Mutating a nanobody against a thioesterase

The target is a thioesterase from Actinomycetes, possibly a single domain of it: MAIKKPGRWPFLPLPAGDGPVLLCLPYSGVGASSYRNWPRDLDGTLIRALQPPGRENRFREPRPATHREFSESLTGFLTELGDRPYGFFAHCGAVPYALDTAFHLQDRGLPLPRRIIASSWGPPDEGLYGPLNFVDLDRHDFVAEVRSMARKMGGEIPPEMAAMGAEILRHDQVVQRRYVYPAGRTVPVPVTVVGWSDDEIVPPDQVLHGWDRVAESDYRTLTGTHFAFLDCPPGLRSLLATALTPAG

The starting nanobody, numbered sequentially rather than by an antibody scheme: QVQLQESGGGLVQPGGSLRLSCAASGFNLEDYFMYWVRQAPEKGLEWVSTIVPGVNETYYKESVKGRFTVSRDNAKNTLYLQMNSLKPEDAAQYYCATSDSLLLLLPELYRGQGTQVTVSS

The predicted pose of the binder on its target:
Amino acid sequence: MAIKKPGRWPFLPLPAGDGPVLLCLPYSGVGASSYRNWPRDLDGTLIRALQPPGRENRFREPRPATHREFSESLTGFLTELGDRPYGFFAHCGAVPYALDTAFHLQDRGLPLPRRIIASSWGPPDEGLYGPLNFVDLDRHDFVAEVRSMARKMGGEIPPEMAAMGAEILRHDQVVQRRYVYPAGRTVPVPVTVVGWSDDEIVPPDQVLHGWDRVAESDYRTLTGTHFAFLDCPPGLRSLLATALTPAG
Amino acid sequence: QVQLQESGGGLVQPGGSLRLSCAASGFNLEDYFMYWVRQAPEKGLEWVSTIVPGVNETYYKESVKGRFTVSRDNAKNTLYLQMNSLKPEDAAQYYCATSDSLLLLLPELYRGQGTQVTVSS
Repeated sequence: MAIKKPGRWPFLPLPAGDGPVLLCLPYSGVGASSYRNWPRDLDGTLIRALQPPGRENRFREPRPATHREFSESLTGFLTELGDRPYGFFAHCGAVPYALDTAFHLQDRGLPLPRRIIASSWGPPDEGLYGPLNFVDLDRHDFVAEVRSMARKMGGEIPPEMAAMGAEILRHDQVVQRRYVYPAGRTVPVPVTVVGWSDDEIVPPDQVLHGWDRVAESDYRTLTGTHFAFLDCPPGLRSLLATALTPAG
Repeated sequence: QVQLQESGGGLVQPGGSLRLSCAASGFNLEDYFMYWVRQAPEKGLEWVSTIVPGVNETYYKESVKGRFTVSRDNAKNTLYLQMNSLKPEDAAQYYCATSDSLLLLLPELYRGQGTQVTVSS
């Protein structure tokens, strides 16, 4: 059967059913393709990469200018799940988008994710993480940054296309810097916090503490660099296999 | 089933022109980043051109800019590469390709069987 037009939020179609779905938010500067090496199903949990407006096959749609715009758009898709259980995975700067979506769902009385898996991000009430959130946006070489990211993903971006990629990444940093954790609130779902042993971008000692002030949280250390998650290594697979299992 | 079928290659003199076609089935070309890539003997895959989903925004390797034009016909679900002012260094197997990523991951591109372009005097 021929490939159908990609869906608006899940990049790959989500088959009908009642089994839990792990919805994976894209890494900065890219879209759903950052999860191309991930399994599509893991022990009864479907895994689906999210494709935000303005990314990849949604290139012509306006990009969300705020976390709330992102959350409002994603909520439209999430209501279509009905009572189907789901969770979020988010890495680095994607984590605040998952948090804002959970607060938005709570404020609207809509079904919440069973869990957020927050990878390479520190306690959200203490600020932002990762050096890109602190560079001079007008002077930083986002072309070099995008090309470096492509090499870490096992490919390249042509130099002639690098300006387009750089503009997307820069826009993501503009939006991410606007994030402010809502004072006094508790994340309405459990959070599994993942640190990576060799992460030089957001080192695990910035990640693996302090979340308990804002969330029911548990901590996991996995072996690898900041970019190891792209390949869904065995330690991460083991964590994901049980992440959405109900408590009984 | 997804398929890409390239055609239009052949032998051409330096300075000549060729038009490559890529018929797609199983998906709508307009919804994807579409690429032309090429491979010369004993070299890796080389990106040549990109057309962006939904519009006719296009990008070219610097060495072909101004000589090559990528386009698509949505009604025929066909991608084209017009190649003018061909040079010996343009000789290669040309592939039509697609990816769901802005980051061009050349080994992982879905591509057709290719069509050979030979440039000789």

All structures and outcomes here are computed predictions, and none has been checked by experiment.

1. What does P107K, in CDR3, do to the starting design? It is predicted to boost binding. The proline has no consistent partner, whereas the lysine lies against target G154 and hydrogen bonds to its backbone. A long, flexible donor plausibly suits this glycine-rich loop, though contacts also shift elsewhere. This variant becomes the template, the design on which further mutations are made.

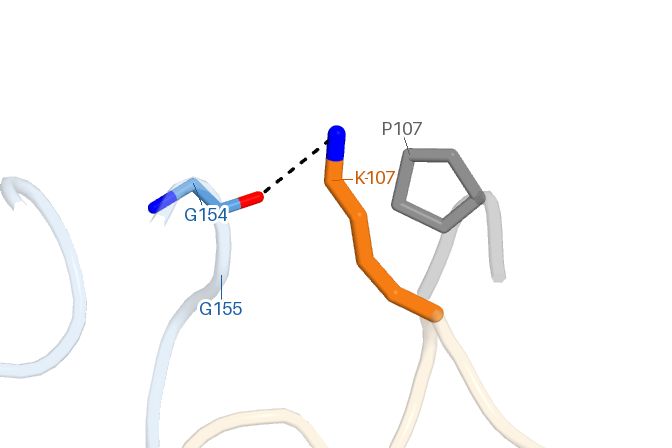
P107K, with the old side chain in gray, the new one in orange, and target G154 and G155 in blue. Each close-up shows one of several predicted models, with close polar atoms joined by dashes; the text counts only contacts that most of the models share.

2. How does Y32K/D100N/L102I/Y110A fare? It comes out level with the template, which stays. Binder N100 and I102 keep their predecessors' partners, while removing the two tyrosines gives up contacts with the target's N-terminus, notably I3. Those contacts may matter little, or another mutation may offset their loss.

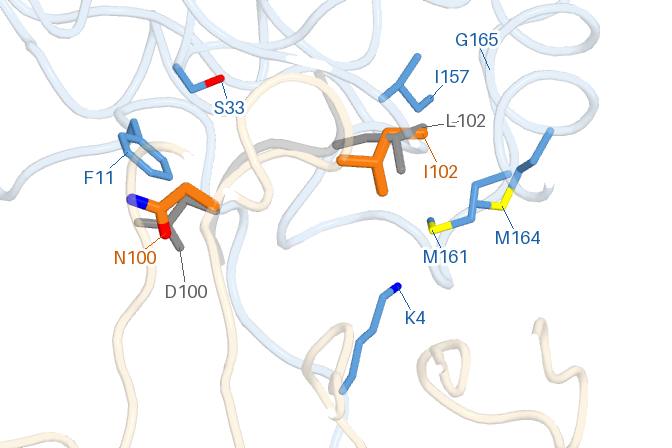
L102I and D100N, with target F11, I157, M161 and M164.

3. What about F33L, alone in CDR1? The variant is inferior by the score and is set aside. Phenylalanine spans target F59 and M164, but leucine reaches only M164. Hydrophobicity without that reach appears insufficient.

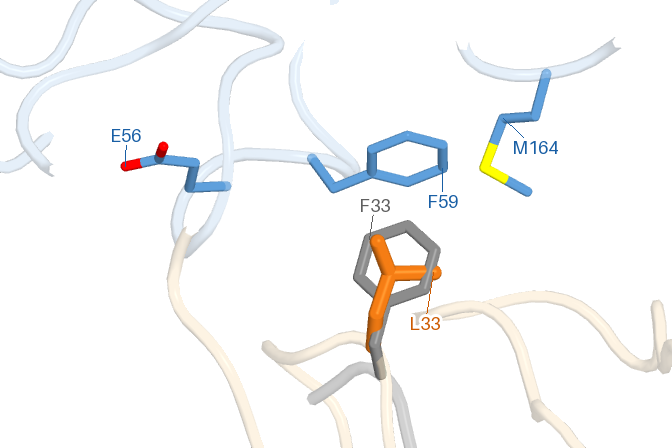
F33L, with target E56, F59 and M164.

4. Does shortening a CDR3 acid, with E108D, make a difference? Predicted binding is about unchanged, and the template keeps E108. Glutamate forms a salt bridge with target R36, which aspartate only grazes, so the bridge seems to contribute little. An unfavorable approach between binder E62 and target E160 also disappears, which could compensate.

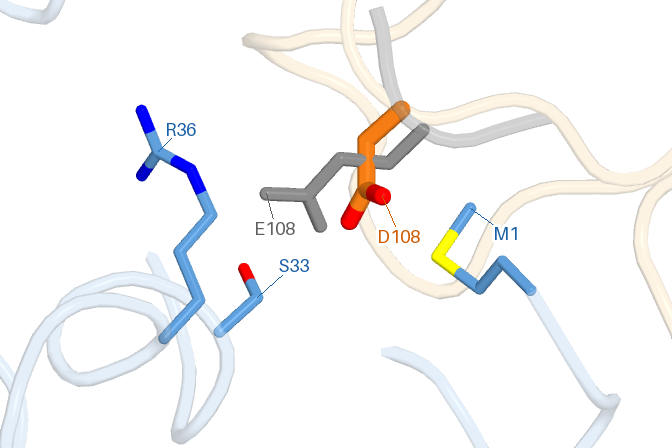
E108D, with target M1, S33 and R36.

5. And what follows from F33D? It comes out far behind in the prediction, so F33 stays. Aspartate loses target F59 and scarcely reaches M164. It probably pays twice, by removing nonpolar contact and by placing a charge beside hydrophobic side chains.

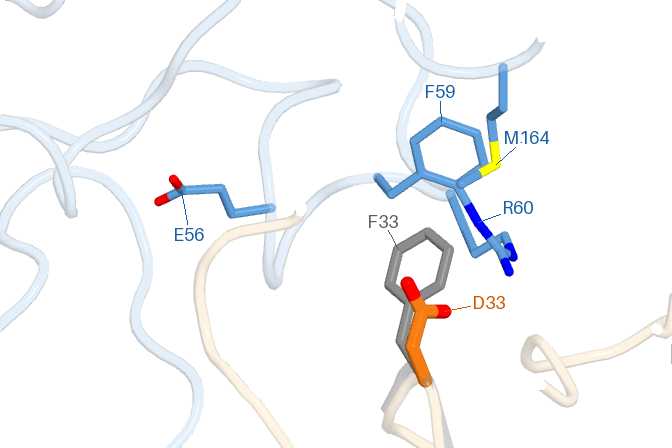
F33D, with target E56, F59, R60 and M164.

6. Where does F27I/T50M/S101N/L102W land? It is predicted to diminish binding and is dropped. Binder I27 still meets target I3, and N101 preserves the hydrogen bond to target S33. The larger M50 and W102 add target M164 and G165, respectively. However, binder L103 loses its backbone hydrogen bond with target E156 and its contact with I157. The tryptophan may displace CDR3, but no single mutation can be blamed.

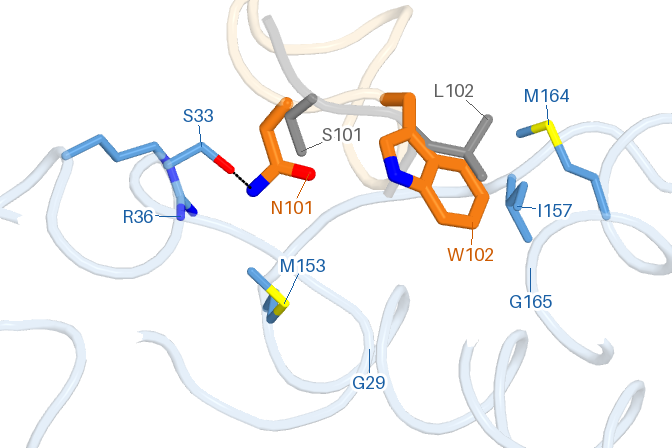
L102W and S101N, with target S33, I157, M164 and G165.

7. How does N28T/V55T/D100Q/L104R compare? It comes out ahead in the prediction and becomes the template. In CDR3, R104 keeps leucine's contacts with target R36 and M153 and adds hydrogen bonds to the backbone of M153 and G154. These may outweigh its proximity to the positive R36. Binder Q100 retains target F11 and adds M1, while binder E30 gains a salt bridge with target R60. Positions 28 and 55 make no lasting contact before or after, although the four mutations' effects cannot be separated.

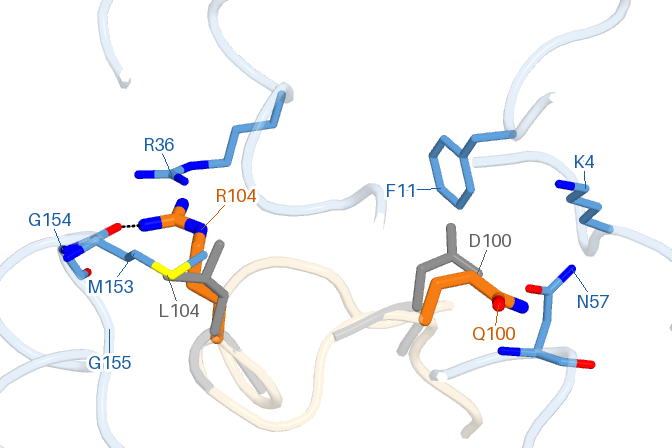
L104R and D100Q, with target F11, R36, M153 and G154.

8. What happens when Y32F removes a hydroxyl from CDR1? The variant is about equal by the score, and Y32 remains. Either ring rests on target I3, and phenylalanine also touches K4, so the hydroxyl looks dispensable here.

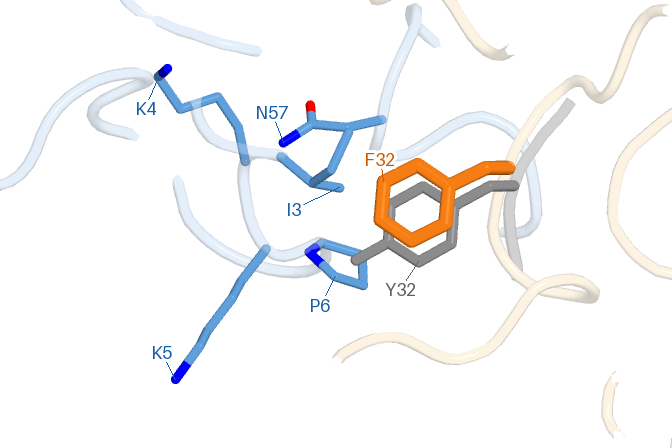
Y32F, with target I3, K4 and N57.

9. What does S99W bring to CDR3? It is predicted to diminish binding sharply and is discarded. Neither residue engages the target consistently, and the only contact lost is between binder L102 and target M161. The contacts do not explain so large a drop, though the bulky ring might disturb the loop's own shape.

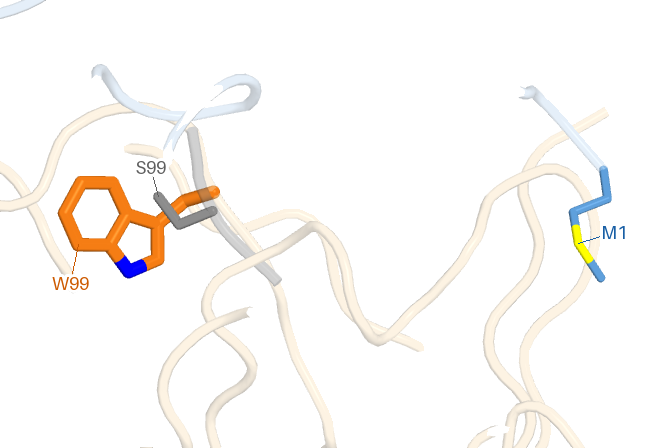
S99W, with target M1.

10. Which way does Y32R/Y59F/L102F/L103I go? It is inferior by the score, so the template stands. Binder L103 nestles among target V30, M149, A150, M153 and I157. Isoleucine keeps the backbone hydrogen bond to target E156, but of that hydrophobic cluster it touches only A150, perhaps because it branches closer to the backbone. Binder R32 also loses target I3, while F59 keeps tyrosine's partners and F102 adds target G165 and I168. The loss at 103 is a plausible cause, but it is not isolated.

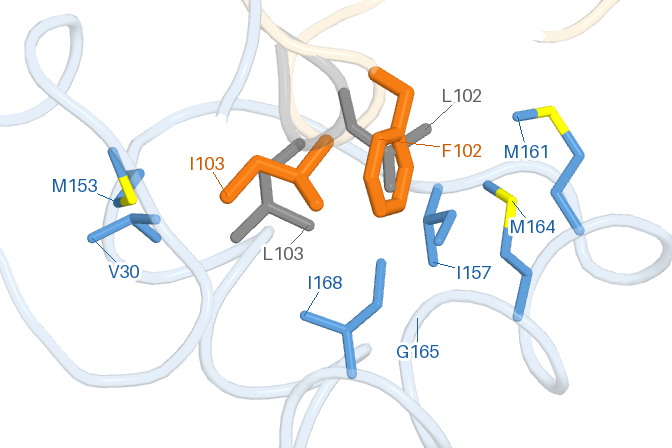
L103I and L102F, with target V30, M153, I157, M164 and I168.

11. What comes of Y59V, in CDR2? The variant is superior by the score and becomes the template. Tyrosine lies against target M161 and M164, whereas valine meets E160 and M161 on the same helix. Target M164 gains binder V52 as a partner and loses binder L102. A compact side chain may let CDR2 settle more comfortably against this helix.

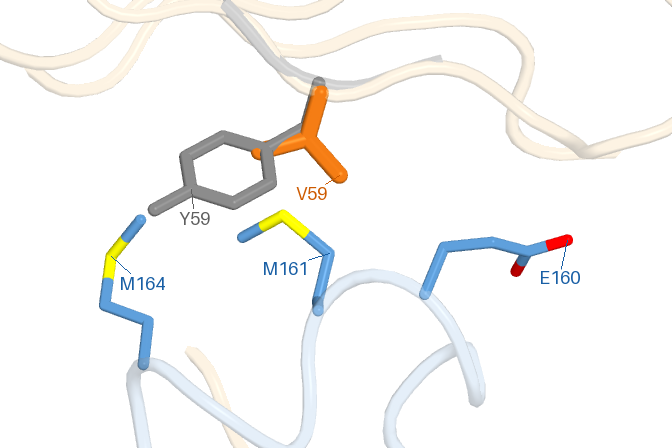
Y59V, with target E160, M161 and M164.

12. How about Q100L/L105I, both in CDR3? The pair is predicted to boost binding and joins the template. L100 keeps glutamine's contacts with target M1 and F11 and adds S33, E56 and N57. I105 holds on to target P158 and extends to M161. Both plausibly bury more surface beside nonpolar residues, and either could account for the gain.

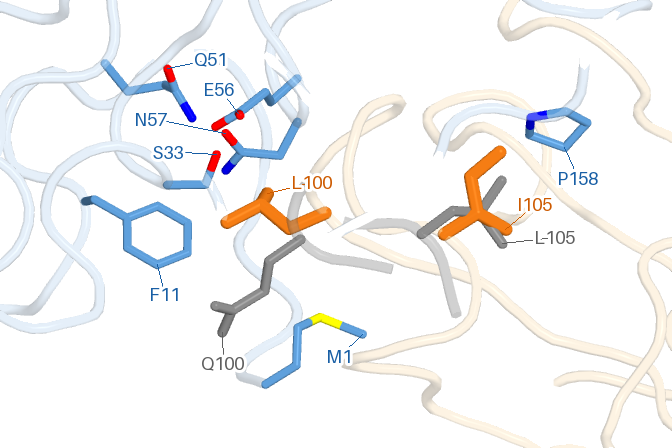
Q100L and L105I, with target M1, F11, S33, E56, N57 and P158.

13. What is the effect of F33M/E108D? It comes out even in the prediction and is not adopted. D108 again gives up the salt bridge with target R36. Methionine at 33, unlike leucine or aspartate, touches both target F59 and M164. This suggests that spanning the two matters more than having an aromatic ring.

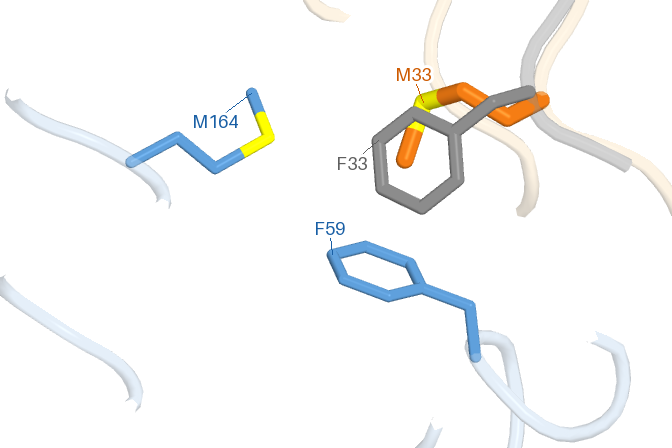
F33M, with target F59 and M164.

14. Where does L102Y/Y110V stand? It comes out behind in the prediction, leaving the template unchanged. Binder L102 touches only target M164, and tyrosine adds I157, G165 and I168. V110 merely brushes target M1, where Y110 has no stable partner. Meanwhile, binder V52, P53 and L103 lose target M164, R60 and V30, respectively. The ring may win its contacts at the expense of others, although an effect of Y110V cannot be excluded.

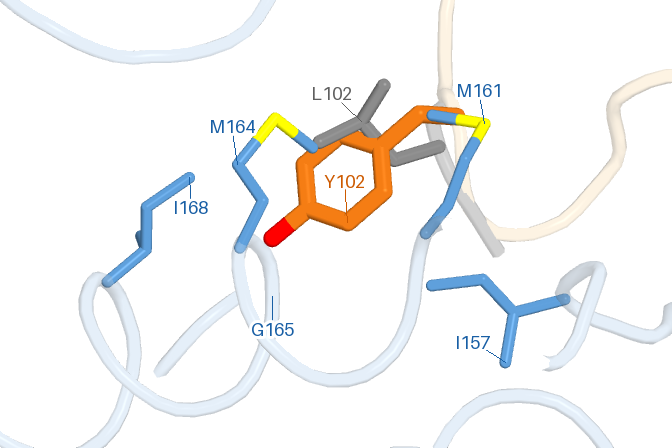
L102Y, with target I157, M164, G165 and I168.

The best design overall is variant 12, which carries N28T/V55T/Y59V/D100L/L104R/L105I/P107K. It comes out far ahead of the start in the prediction, with a confidently modelled interface.

Its sequence is: QVQLQESGGGLVQPGGSLRLSCAASGFTLEDYFMYWVRQAPEKGLEWVSTIVPGTNETVYKESVKGRFTVSRDNAKNTLYLQMNSLKPEDAAQYYCATSLSLLRILKELYRGQGTQVTVSS

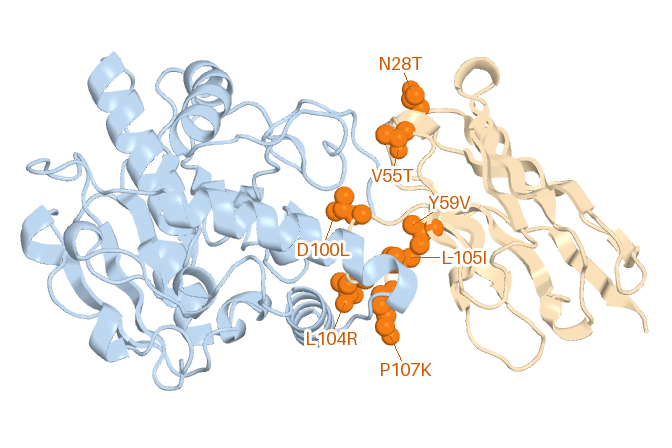
The final complex, with the target in pale blue, the binder in pale orange, and side chains that differ from the start as orange spheres.

What, then, does this target want from a binder? The predictions favor well-fitted hydrophobic side chains against its methionine-rich surface. Binder position 33 does best with one that spans target F59 and M164, such as phenylalanine or methionine. Leucine at 103 fits among target V30, M149, A150 and M153, while its backbone bonds to E156. Valine at 59 suits the helix at target E160 and M161, and L100 and I105 are favored as a pair. Long hydrogen bond donors appear to suit the backbone around target G154, with direct support for binder K107 and support only in combination for R104.

The predictions are largely indifferent to the binder's Y32 hydroxyl and E108 salt bridge. They disfavor leucine and especially aspartate at 33, as well as tryptophan at 99. They also suggest avoiding isoleucine at 103 and aromatic rings at 102, since every variant carrying either falls behind, though always in the company of other mutations.